The surface to be covered here is built mostly from helices. Its middle is greasy, lined with small alanines and a few larger hydrophobic and aromatic side chains, while charged and polar groups sit around the edges, close to a short loop and the tail of the chain. It belongs to a PIN domain-containing protein from Betaproteobacteria; PIN domains are commonly nucleases that cut RNA. The binder is a small helical protein of 73 residues. Both the structures and the verdicts on binding are computed, from how a structure prediction model rates the interface, and none of it is measured.

Target sequence: MAAFIDTNIMVYADDAAFPRKQAIAAALIAQRYTDGDAVISSQVMQEYYNAAVNKLKIEPAIAVERLQFFANFQVVSATPQLVIAATDLHRLRKLSFWDALILQAAITSGCDTLYSEDLNAGEIINGVKIVNPFAEESA
Starting binder sequence: MTQREENQMILDLLYRALAEAEARVRRLARDPRATKAELRFAKTFAEIVANALPNKIKEAEEFERRRRASGEQ

Computed backbone of the complex, before any changes:
Amino acid sequence: MAAFIDTNIMVYADDAAFPRKQAIAAALIAQRYTDGDAVISSQVMQEYYNAAVNKLKIEPAIAVERLQFFANFQVVSATPQLVIAATDLHRLRKLSFWDALILQAAITSGCDTLYSEDLNAGEIINGVKIVNPFAEESA
Amino acid sequence: MTQREENQMILDLLYRALAEAEARVRRLARDPRATKAELRFAKTFAEIVANALPNKIKEAEEFERRRRASGEQ
Repeated sequence: MAAFIDTNIMVYADDAAFPRKQAIAAALIAQRYTDGDAVISSQVMQEYYNAAVNKLKIEPAIAVERLQFFANFQVVSATPQLVIAATDLHRLRKLSFWDALILQAAITSGCDTLYSEDLNAGEIINGVKIVNPFAEESA
Repeated sequence: MTQREENQMILDLLYRALAEAEARVRRLARDPRATKAELRFAKTFAEIVANALPNKIKEAEEFERRRRASGEQ
């Protein structure tokens, strides 16, 4: 049961400004690493590095060490076929093209879950359930 | 779920994850068949969890201080 992890979750795991989200993200990454079924894409790795260095001001050497760790997950490469397939998601859904690429990577790799803060939580698209791990239950 | 209950649930998950990560590091460090790469990845994993834990503890403690100051029972 593979689960795709979106960029924001990787970034929150390093973001001390948001302790609740940092903690949830770290625990999620830990659980999926232990289960051996985490999936990301080359786009997630690219976006992580940019956010870590430019937004969070993490030293590049430390960000590279994180990328080397993340490379031990299953990494979906961007192919022309994946890009073209993502255009269908972009046209048919309320998604930015960049989000459509993330969702298409999860679909193509056979994930049953996509963890993301920004996508429509609760939807199931082509067998992938979108889950916002930061969503709070009503008190 | 109340905020206090959520705080405790998250801390419990992090403590469990950290204990498992540290146990893995200790096991690999004693294993003559473990590679340097395996040990390094286990240490990086433990670091990710360990970095999140103090920040969440501080947030949970600040929540409790605010709750008591506001008279919230």

Two binder helices lie on this surface. From helix 1, the binder's I10 and L14 pack on the target's A23, I24 and A27, while E6 forms a salt bridge with the target's R20. From helix 2, F45 sits against A30, Y33 and F69, I48 against A26, R66 and F69, and E47 pairs with R66 although the target's E65, a like charge, is close by. Near the end of helix 2, N55, K56 and E59 lie along P19, Q22 and A23. Which of these positions can change, and into what?

What happens if the first mutant combines I10E and R24Q on helix 1 with E47Q on helix 2? Predicted affinity is far lower, so the starting design remains the best design so far. I10 was packing on the target's A23 and I24, R24 lay near Y33 without much contact, and E47 held its salt bridge to R66. The model settles on no trustworthy arrangement for the mutant, so no new contacts can be read. One likely problem is a charged glutamate facing a greasy patch, though the three mutations are not separated.

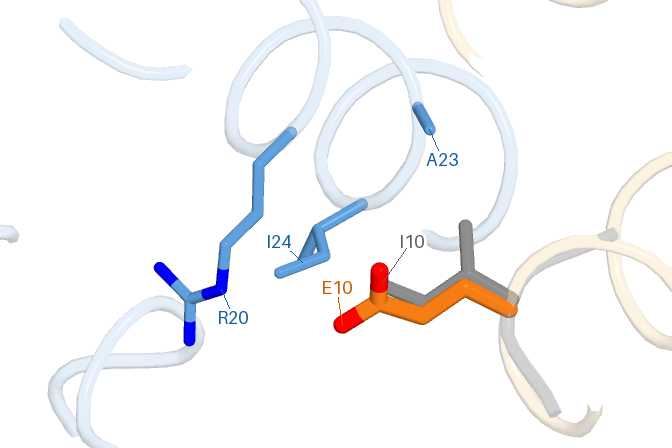
I10E beside the target's R20, A23 and I24, with the old side chain in gray, the new one in orange and the target in blue. The close-ups each come from a single predicted structure, whose polar contacts are dashed; some don't hold up in repeat predictions, and the text doesn't count them.

Suppose the next mutant carries larger side chains at three places: E6W, A17F and A52H. How does it compare? Again predicted affinity is far lower, and nothing is carried forward. E6 was paired with the target's R20, A17 only grazed A30, and A52 packed on Q22. With no dependable pose for the mutant, the fate of those contacts is unknown. Histidine is much bigger than the alanine resting against Q22, so crowding there is a fair guess, but the blame cannot be assigned to one mutation.

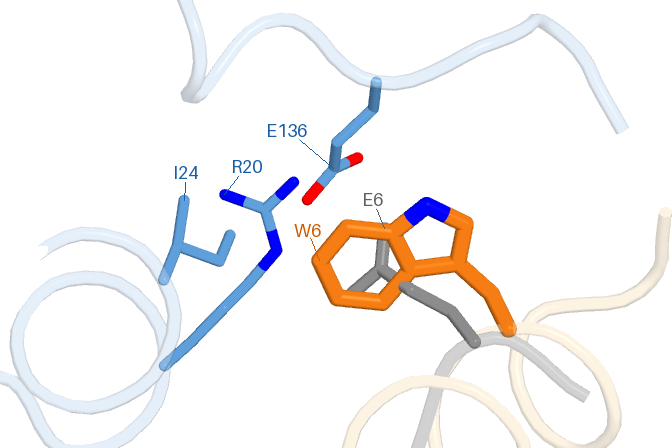
E6W laid onto the earlier design's pose, near the target's R20, I24 and E136.

Now a single mutation, E59I, near the end of helix 2. Does an oily side chain serve as well as an acidic one? The model expects lower affinity, and E59 stays. The glutamate packs on the target's P19 and R20. Once it becomes isoleucine, the predicted pose is too uncertain to show what replaces those contacts, so the reason stays open.

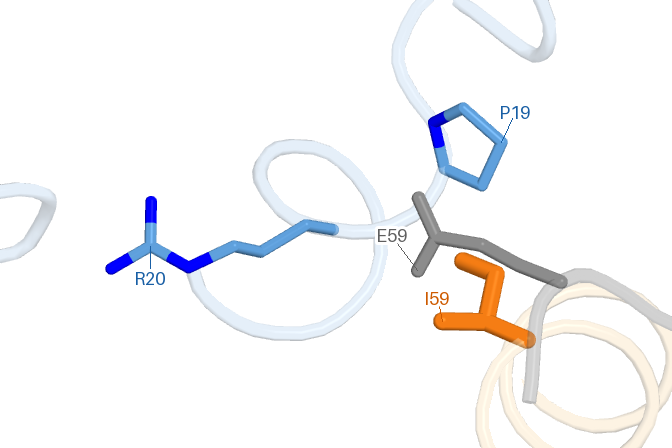
E59I, with the target's P19 and R20.

What about A17K on helix 1 together with K56Y and A60V on helix 2? Predicted affinity is higher, and all three mutations are carried into the best design so far. K17 now packs on the target's A30 and Q31 and hydrogen-bonds to T34, where the alanine had hardly met the surface. Y56 keeps the contact with A23 that the lysine had and adds R20. Nearby, L13 gains A27 and F45 gains T34. Position 60 has no steady target contact before or after. The wider contact made by the two larger side chains probably helps, but this mutant cannot say which mutation matters.

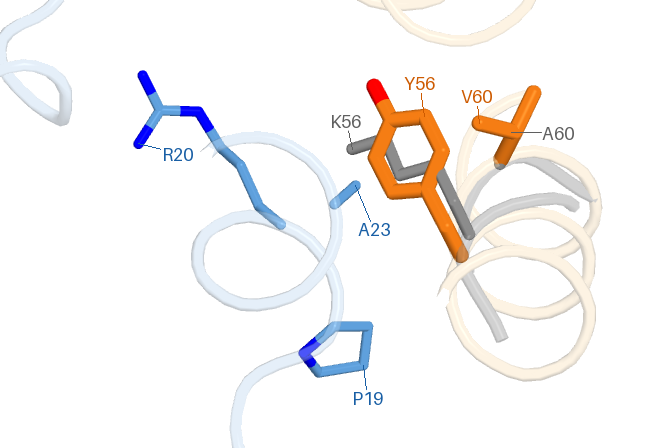
K56Y and A60V, with the target's P19, R20 and A23.

Next comes F41N, which puts a small polar side chain where helix 2 has an aromatic one. Is that a gain or a loss? It is a gain: predicted affinity is higher, and N41 joins the best design so far. F41 packed on the target's Q68, F69 and N72. N41 still packs on F69 but also hydrogen-bonds to Y33 and N72. The likely reason is that this part of the target offers polar groups, which asparagine can satisfy and phenylalanine cannot.

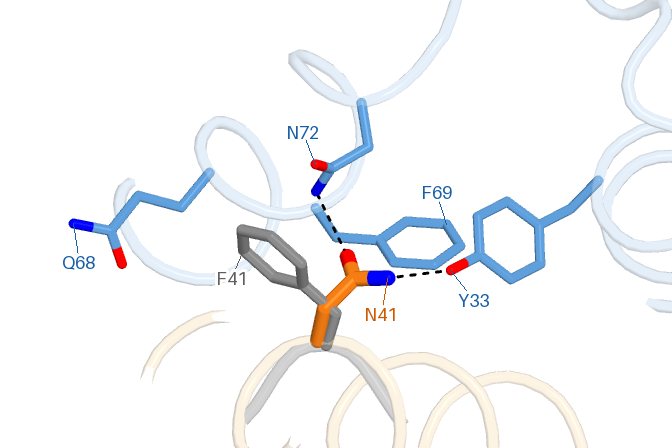
F41N, with the target's Y33, Q68, F69 and N72.

If the tyrosine at position 56 is turned back into lysine, as Y56K, does anything change? Predicted affinity is lower, so the tyrosine stays. Y56 packs on the target's R20 and A23, whereas K56 keeps only A23. E6 picks up packing on R20, but K17 loses its hydrogen bond to T34. This mutant isolates position 56, and it suggests that the aromatic ring is worth having in this version of the design, perhaps because a positive lysine has little to offer the positive R20.

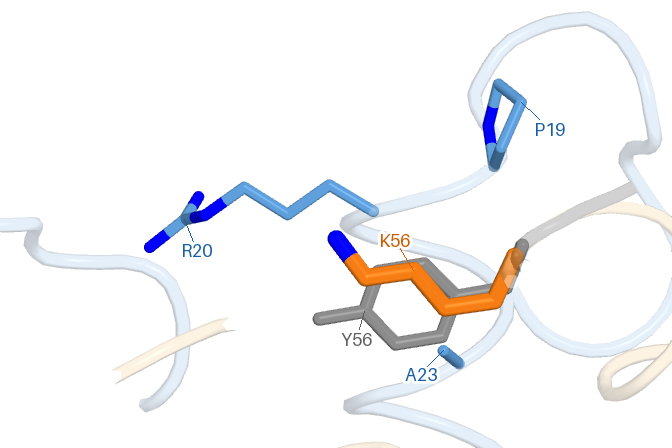
Y56K, with the target's P19, R20 and A23.

Consider position 59 again, this time with E59P. Can proline stand in for glutamate here? Predicted affinity is far lower, and E59 is kept. The glutamate was packing on the target's P19; the proline scarcely reaches it, and the neighbouring N55 loses its own contact with P19. Proline fits poorly inside a helix, so the damage probably spreads beyond one side chain.

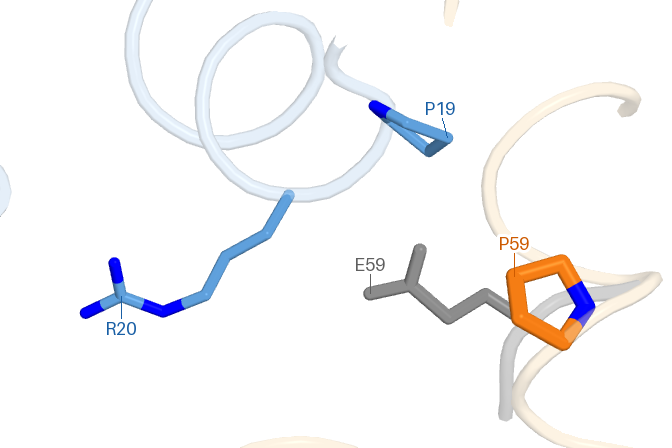
E59P, with the target's P19 and R20.

F45 has one of the broadest contacts in helix 2, touching the target's A30, Y33, T34 and F69. What does cutting it down to alanine, F45A, do? Predicted affinity is higher, and A45 is carried forward. The alanine still packs on Y33 and F69 but gives up A30 and T34. Elsewhere R24 gains a hydrogen bond to Y33 and K17 packs on A27, while L14 loses A27 and K17 loses both A30 and T34. E6 also comes near E136, a like charge. This tally of contacts doesn't explain the gain; a smaller side chain may simply let the helices settle better.

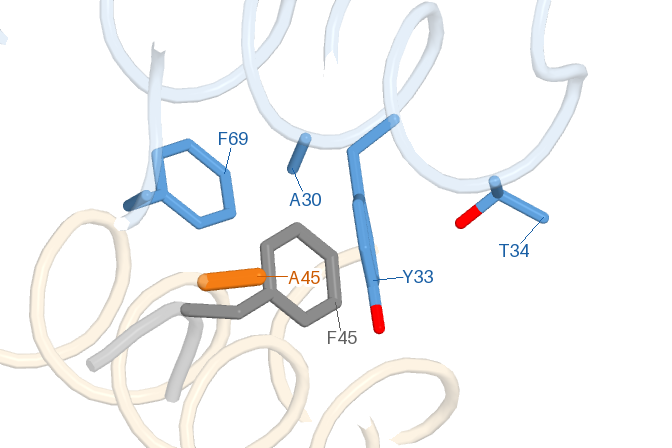
F45A, with the target's A30, Y33, T34 and F69.

Three neighbours in helix 2 change in the next mutant: A42F, I48R and V49W. Can this stretch take them? Predicted affinity is far lower, and the best design so far is unchanged. A42 had a backbone hydrogen bond to the target's Y33, I48 packed on A26, R66 and F69, and V49 lightly brushed A26 and A30. No reliable pose emerges to show what becomes of these. An arginine in place of I48 would bring positive charge towards R66 and into greasy surroundings, which is a plausible cause, though the two bulky aromatics could be just as harmful.

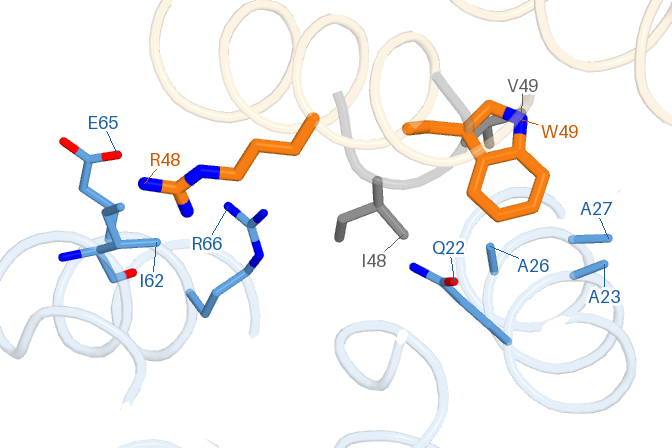
I48R and V49W laid onto the earlier design's pose, near the target's Q22, A23, A26, A27, I62, E65 and R66.

How does a mutant with N41H, N55M and Y56W fare, all three on helix 2? Predicted affinity is about the same, so the best design so far keeps its asparagines and its tyrosine. H41 packs on the target's Y33, F69 and N72, just as N41 does, and W56 covers P19, R20 and A23, just as Y56 does. M55 trades a hydrogen bond to Q22 for packing on A16. Contacts that are largely preserved fit a result that hardly moves.

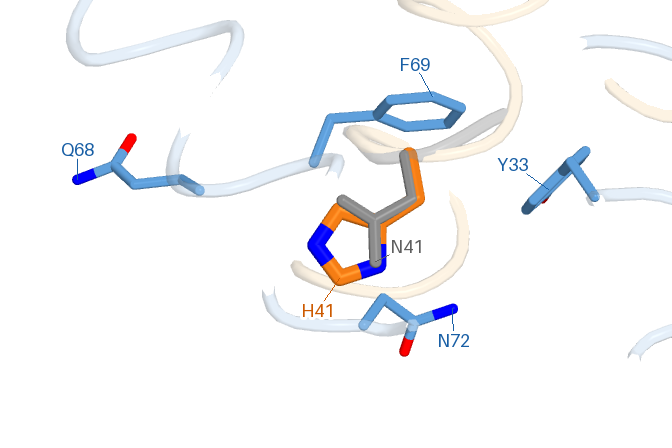
N41H, with the target's Y33, Q68, F69 and N72.

Could E6F, T44M and N55R work together? The computed answer is lower affinity, and none of them is kept. F6 packs on the target's R20 and E136 but gives up the salt bridge to R20. M44 touches E65 and R66 as well as F69, which T44 already met. R55 packs on A16 and P19 in place of the hydrogen bond from N55 to Q22. Meanwhile I48 loses R66 and Y56 loses P19. With contacts both won and lost, the list doesn't settle why the mutant falls behind.

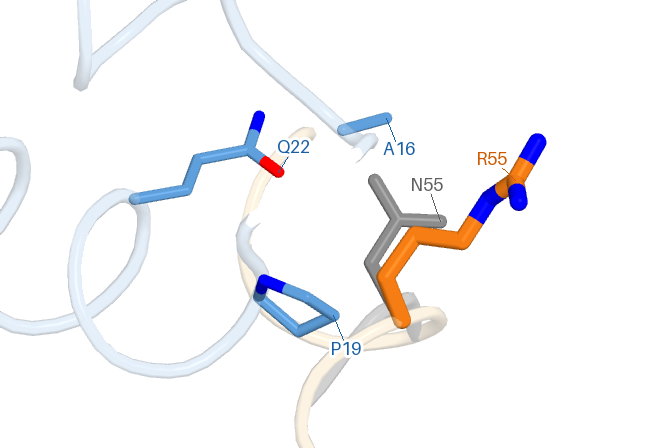
N55R, with the target's A16, P19 and Q22.

What if position 59 reverses its charge, as E59R? Predicted affinity barely shifts, and E59 remains. Arginine keeps the packing on the target's P19 and adds R20, even though that places two positive charges near each other. The extra contact may offset the repulsion.

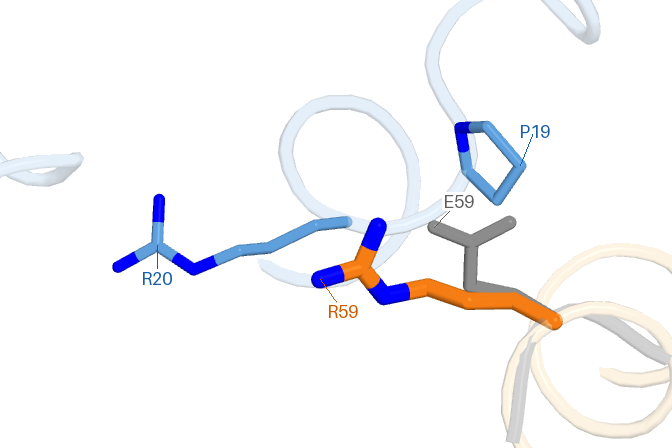
E59R, with the target's P19 and R20.

Now take A42P, N51F and E59A together, all in helix 2. Where does this leave the design? Predicted affinity is lower, and the mutant is set aside. A42 loses its backbone hydrogen bond to the target's Y33, and P42 merely grazes that residue. F51 makes as little contact as N51 did, and A59 still packs on P19. R24 lets go of Y33 and N41 of F69, although N55 gains A16 and K17 gains A30. Proline's poor fit within a helix is the likeliest fault, but the mutations come as a set.

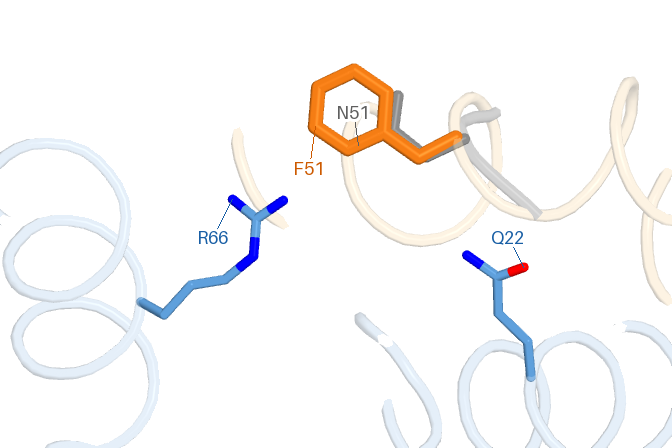
N51F, with the target's Q22 and R66.

And L14S on helix 1 with N41Q and A42I on helix 2? Predicted affinity is lower here too, and the best design so far stands. L14 packs on the target's A23; S14 only skims A27. Q41 keeps Y33 and N72, with a hydrogen bond to N72, but drops F69. I42 loses the backbone hydrogen bond to Y33, and R24 loses its hydrogen bond to the same residue. Swapping greasy leucine for small, polar serine against an alanine-lined surface is a reasonable suspect, though not an isolated one.

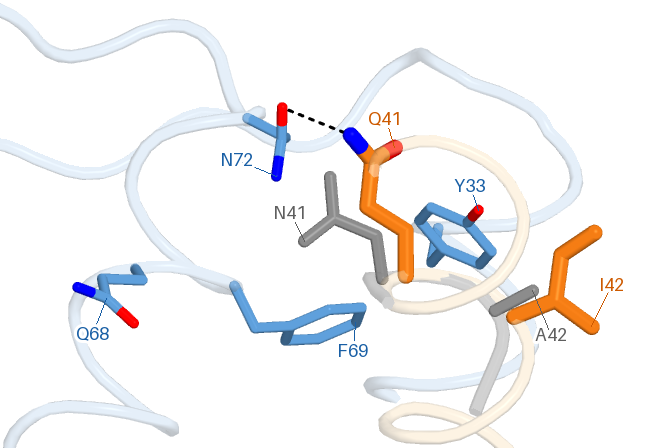
N41Q and A42I, with the target's Y33, Q68, F69 and N72.

At the start of helix 2, does E38M matter? Predicted affinity is essentially unchanged, and E38 is retained. Glutamate and methionine alike do no more than graze the target's Y33. A side chain with so little contact probably has little to say about binding.

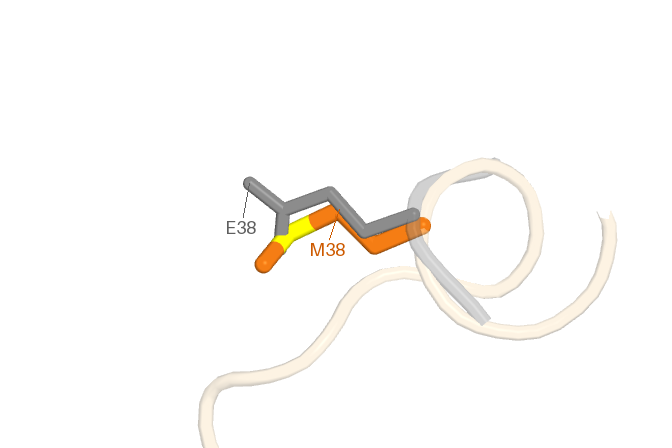
E38M, where no target residue lies close enough to be drawn.

Is the lysine at position 17 needed, or will the shorter K17T do? Predicted affinity is level with the best design so far, which keeps its lysine. K17 packs on the target's A27 and Q31; T17 still packs on A27 and hydrogen-bonds to Q31. R24, however, loses its contacts with Y33. Threonine is polar too, which may be why it can hold on to Q31.

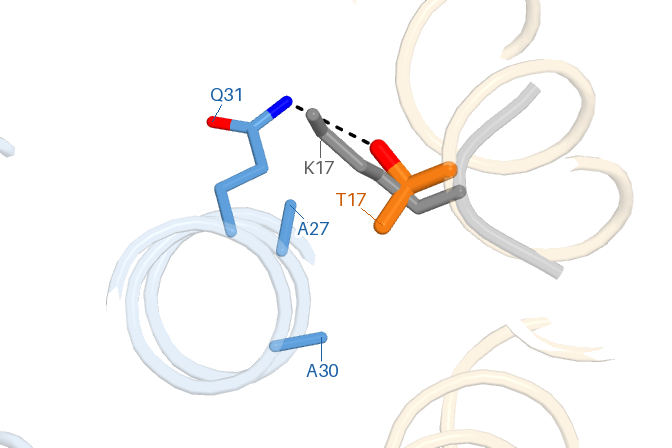
K17T, with the target's A27, A30 and Q31.

E6 sits between opposite charges on the target, with R20 as its salt-bridge partner and E136 as an unfriendly neighbour. What does E6K do? Predicted affinity stays about where it was, and E6 is kept. K6 gives up R20 and forms a salt bridge with E136 instead. One favourable charge pair replaces another, which would account for the tie.

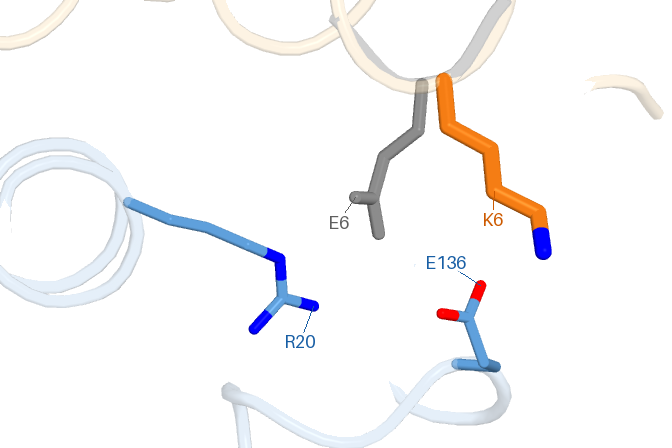
E6K, with the target's R20 and E136.

What if E6R, E47K and Y56K bring in three positive side chains at once? Surprisingly little changes: predicted affinity is about the same, and the best design so far stays put. R6 has no steady target contact, K47 brushes E65 where E47 had paired with R66, and K56 holds only P19 of the three residues Y56 touched. N55 gains A16 and P19. That small gain hardly seems to balance two lost salt bridges, so the contacts leave this tie unexplained.

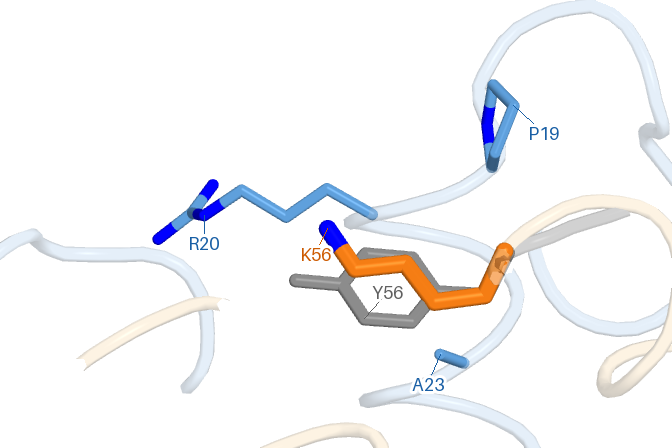
Y56K, with the target's P19, R20 and A23.

Finally, can the ring at position 56 give way to a small polar group, as Y56N? Predicted affinity is again about the same, and Y56 stays. The tyrosine packs on the target's P19, R20 and A23. N56 packs only on P19 but hydrogen-bonds to its backbone. I10 gains R20, the backbone of N51 hydrogen-bonds to Q22, and N55 switches its hydrogen bond from Q22 to the backbone of A16. New polar contacts probably make up for the lost packing.

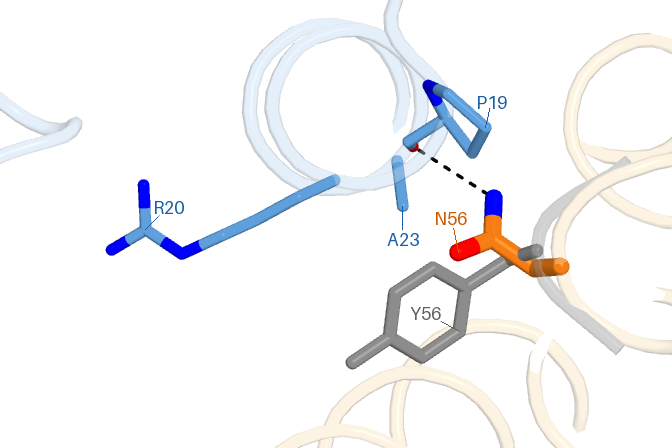
Y56N, with the target's P19, R20 and A23.

So which design comes out on top? It is the one carrying A17K, F41N, F45A, K56Y and A60V, and its predicted affinity is far higher than that of the starting design. The model is confident of this interface, but whether the protein really binds is unknown.

Final binder sequence: MTQREENQMILDLLYRKLAEAEARVRRLARDPRATKAELRNAKTAAEIVANALPNYIKEVEEFERRRRASGEQ

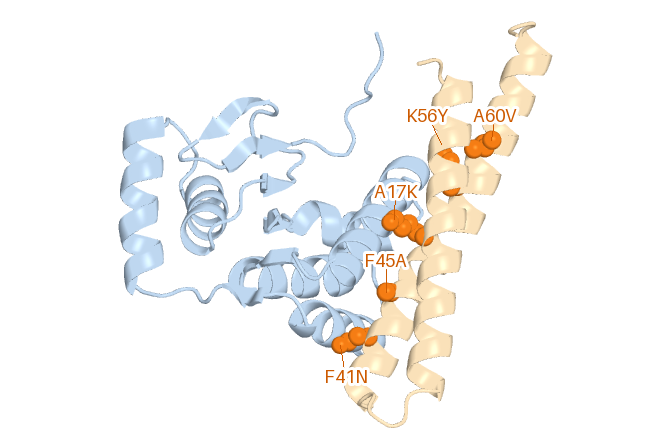
The whole final complex, with the target in pale blue, the binder in pale orange and the side chains that differ from the start as orange spheres.

What, then, does this target want from a binder? The predictions favor a greasy core that stays greasy. I10, L13 and L14 on helix 1 and I48 on helix 2 lie along the target's A23, I24, A26, A27 and F69, and the mutants that put a charged or polar group at 10, 14 or 48 all fall behind, though always in company with other mutations. Small is favored at 45, where alanine alone beats phenylalanine against Y33 and F69. Alanine also looks sensible at 42, where every larger replacement belongs to a losing set.

Around Y33 and N72, the predictions favor a polar side chain at 41: asparagine beats phenylalanine on its own, histidine keeps pace in a set, and glutamine appears only in a set that loses. Position 17 suits a polar side chain that reaches Q31, lysine or threonine alike.

Position 56, over P19, R20 and A23, is more forgiving than it first looks. Tyrosine beats lysine in one direct comparison, yet asparagine later matches it, as do tryptophan and even lysine within sets. At 6, a charge of either sign can find a partner in R20 or E136, while the aromatic replacements occur only in losing sets. The salt bridge from E47 to R66 looks reasonable but not clearly essential.

The firmest warning concerns proline at 59, which costs a great deal on its own. Isoleucine there also lowers predicted affinity, whereas arginine holds level, so a long, charged side chain beside P19 and R20 is the safer choice.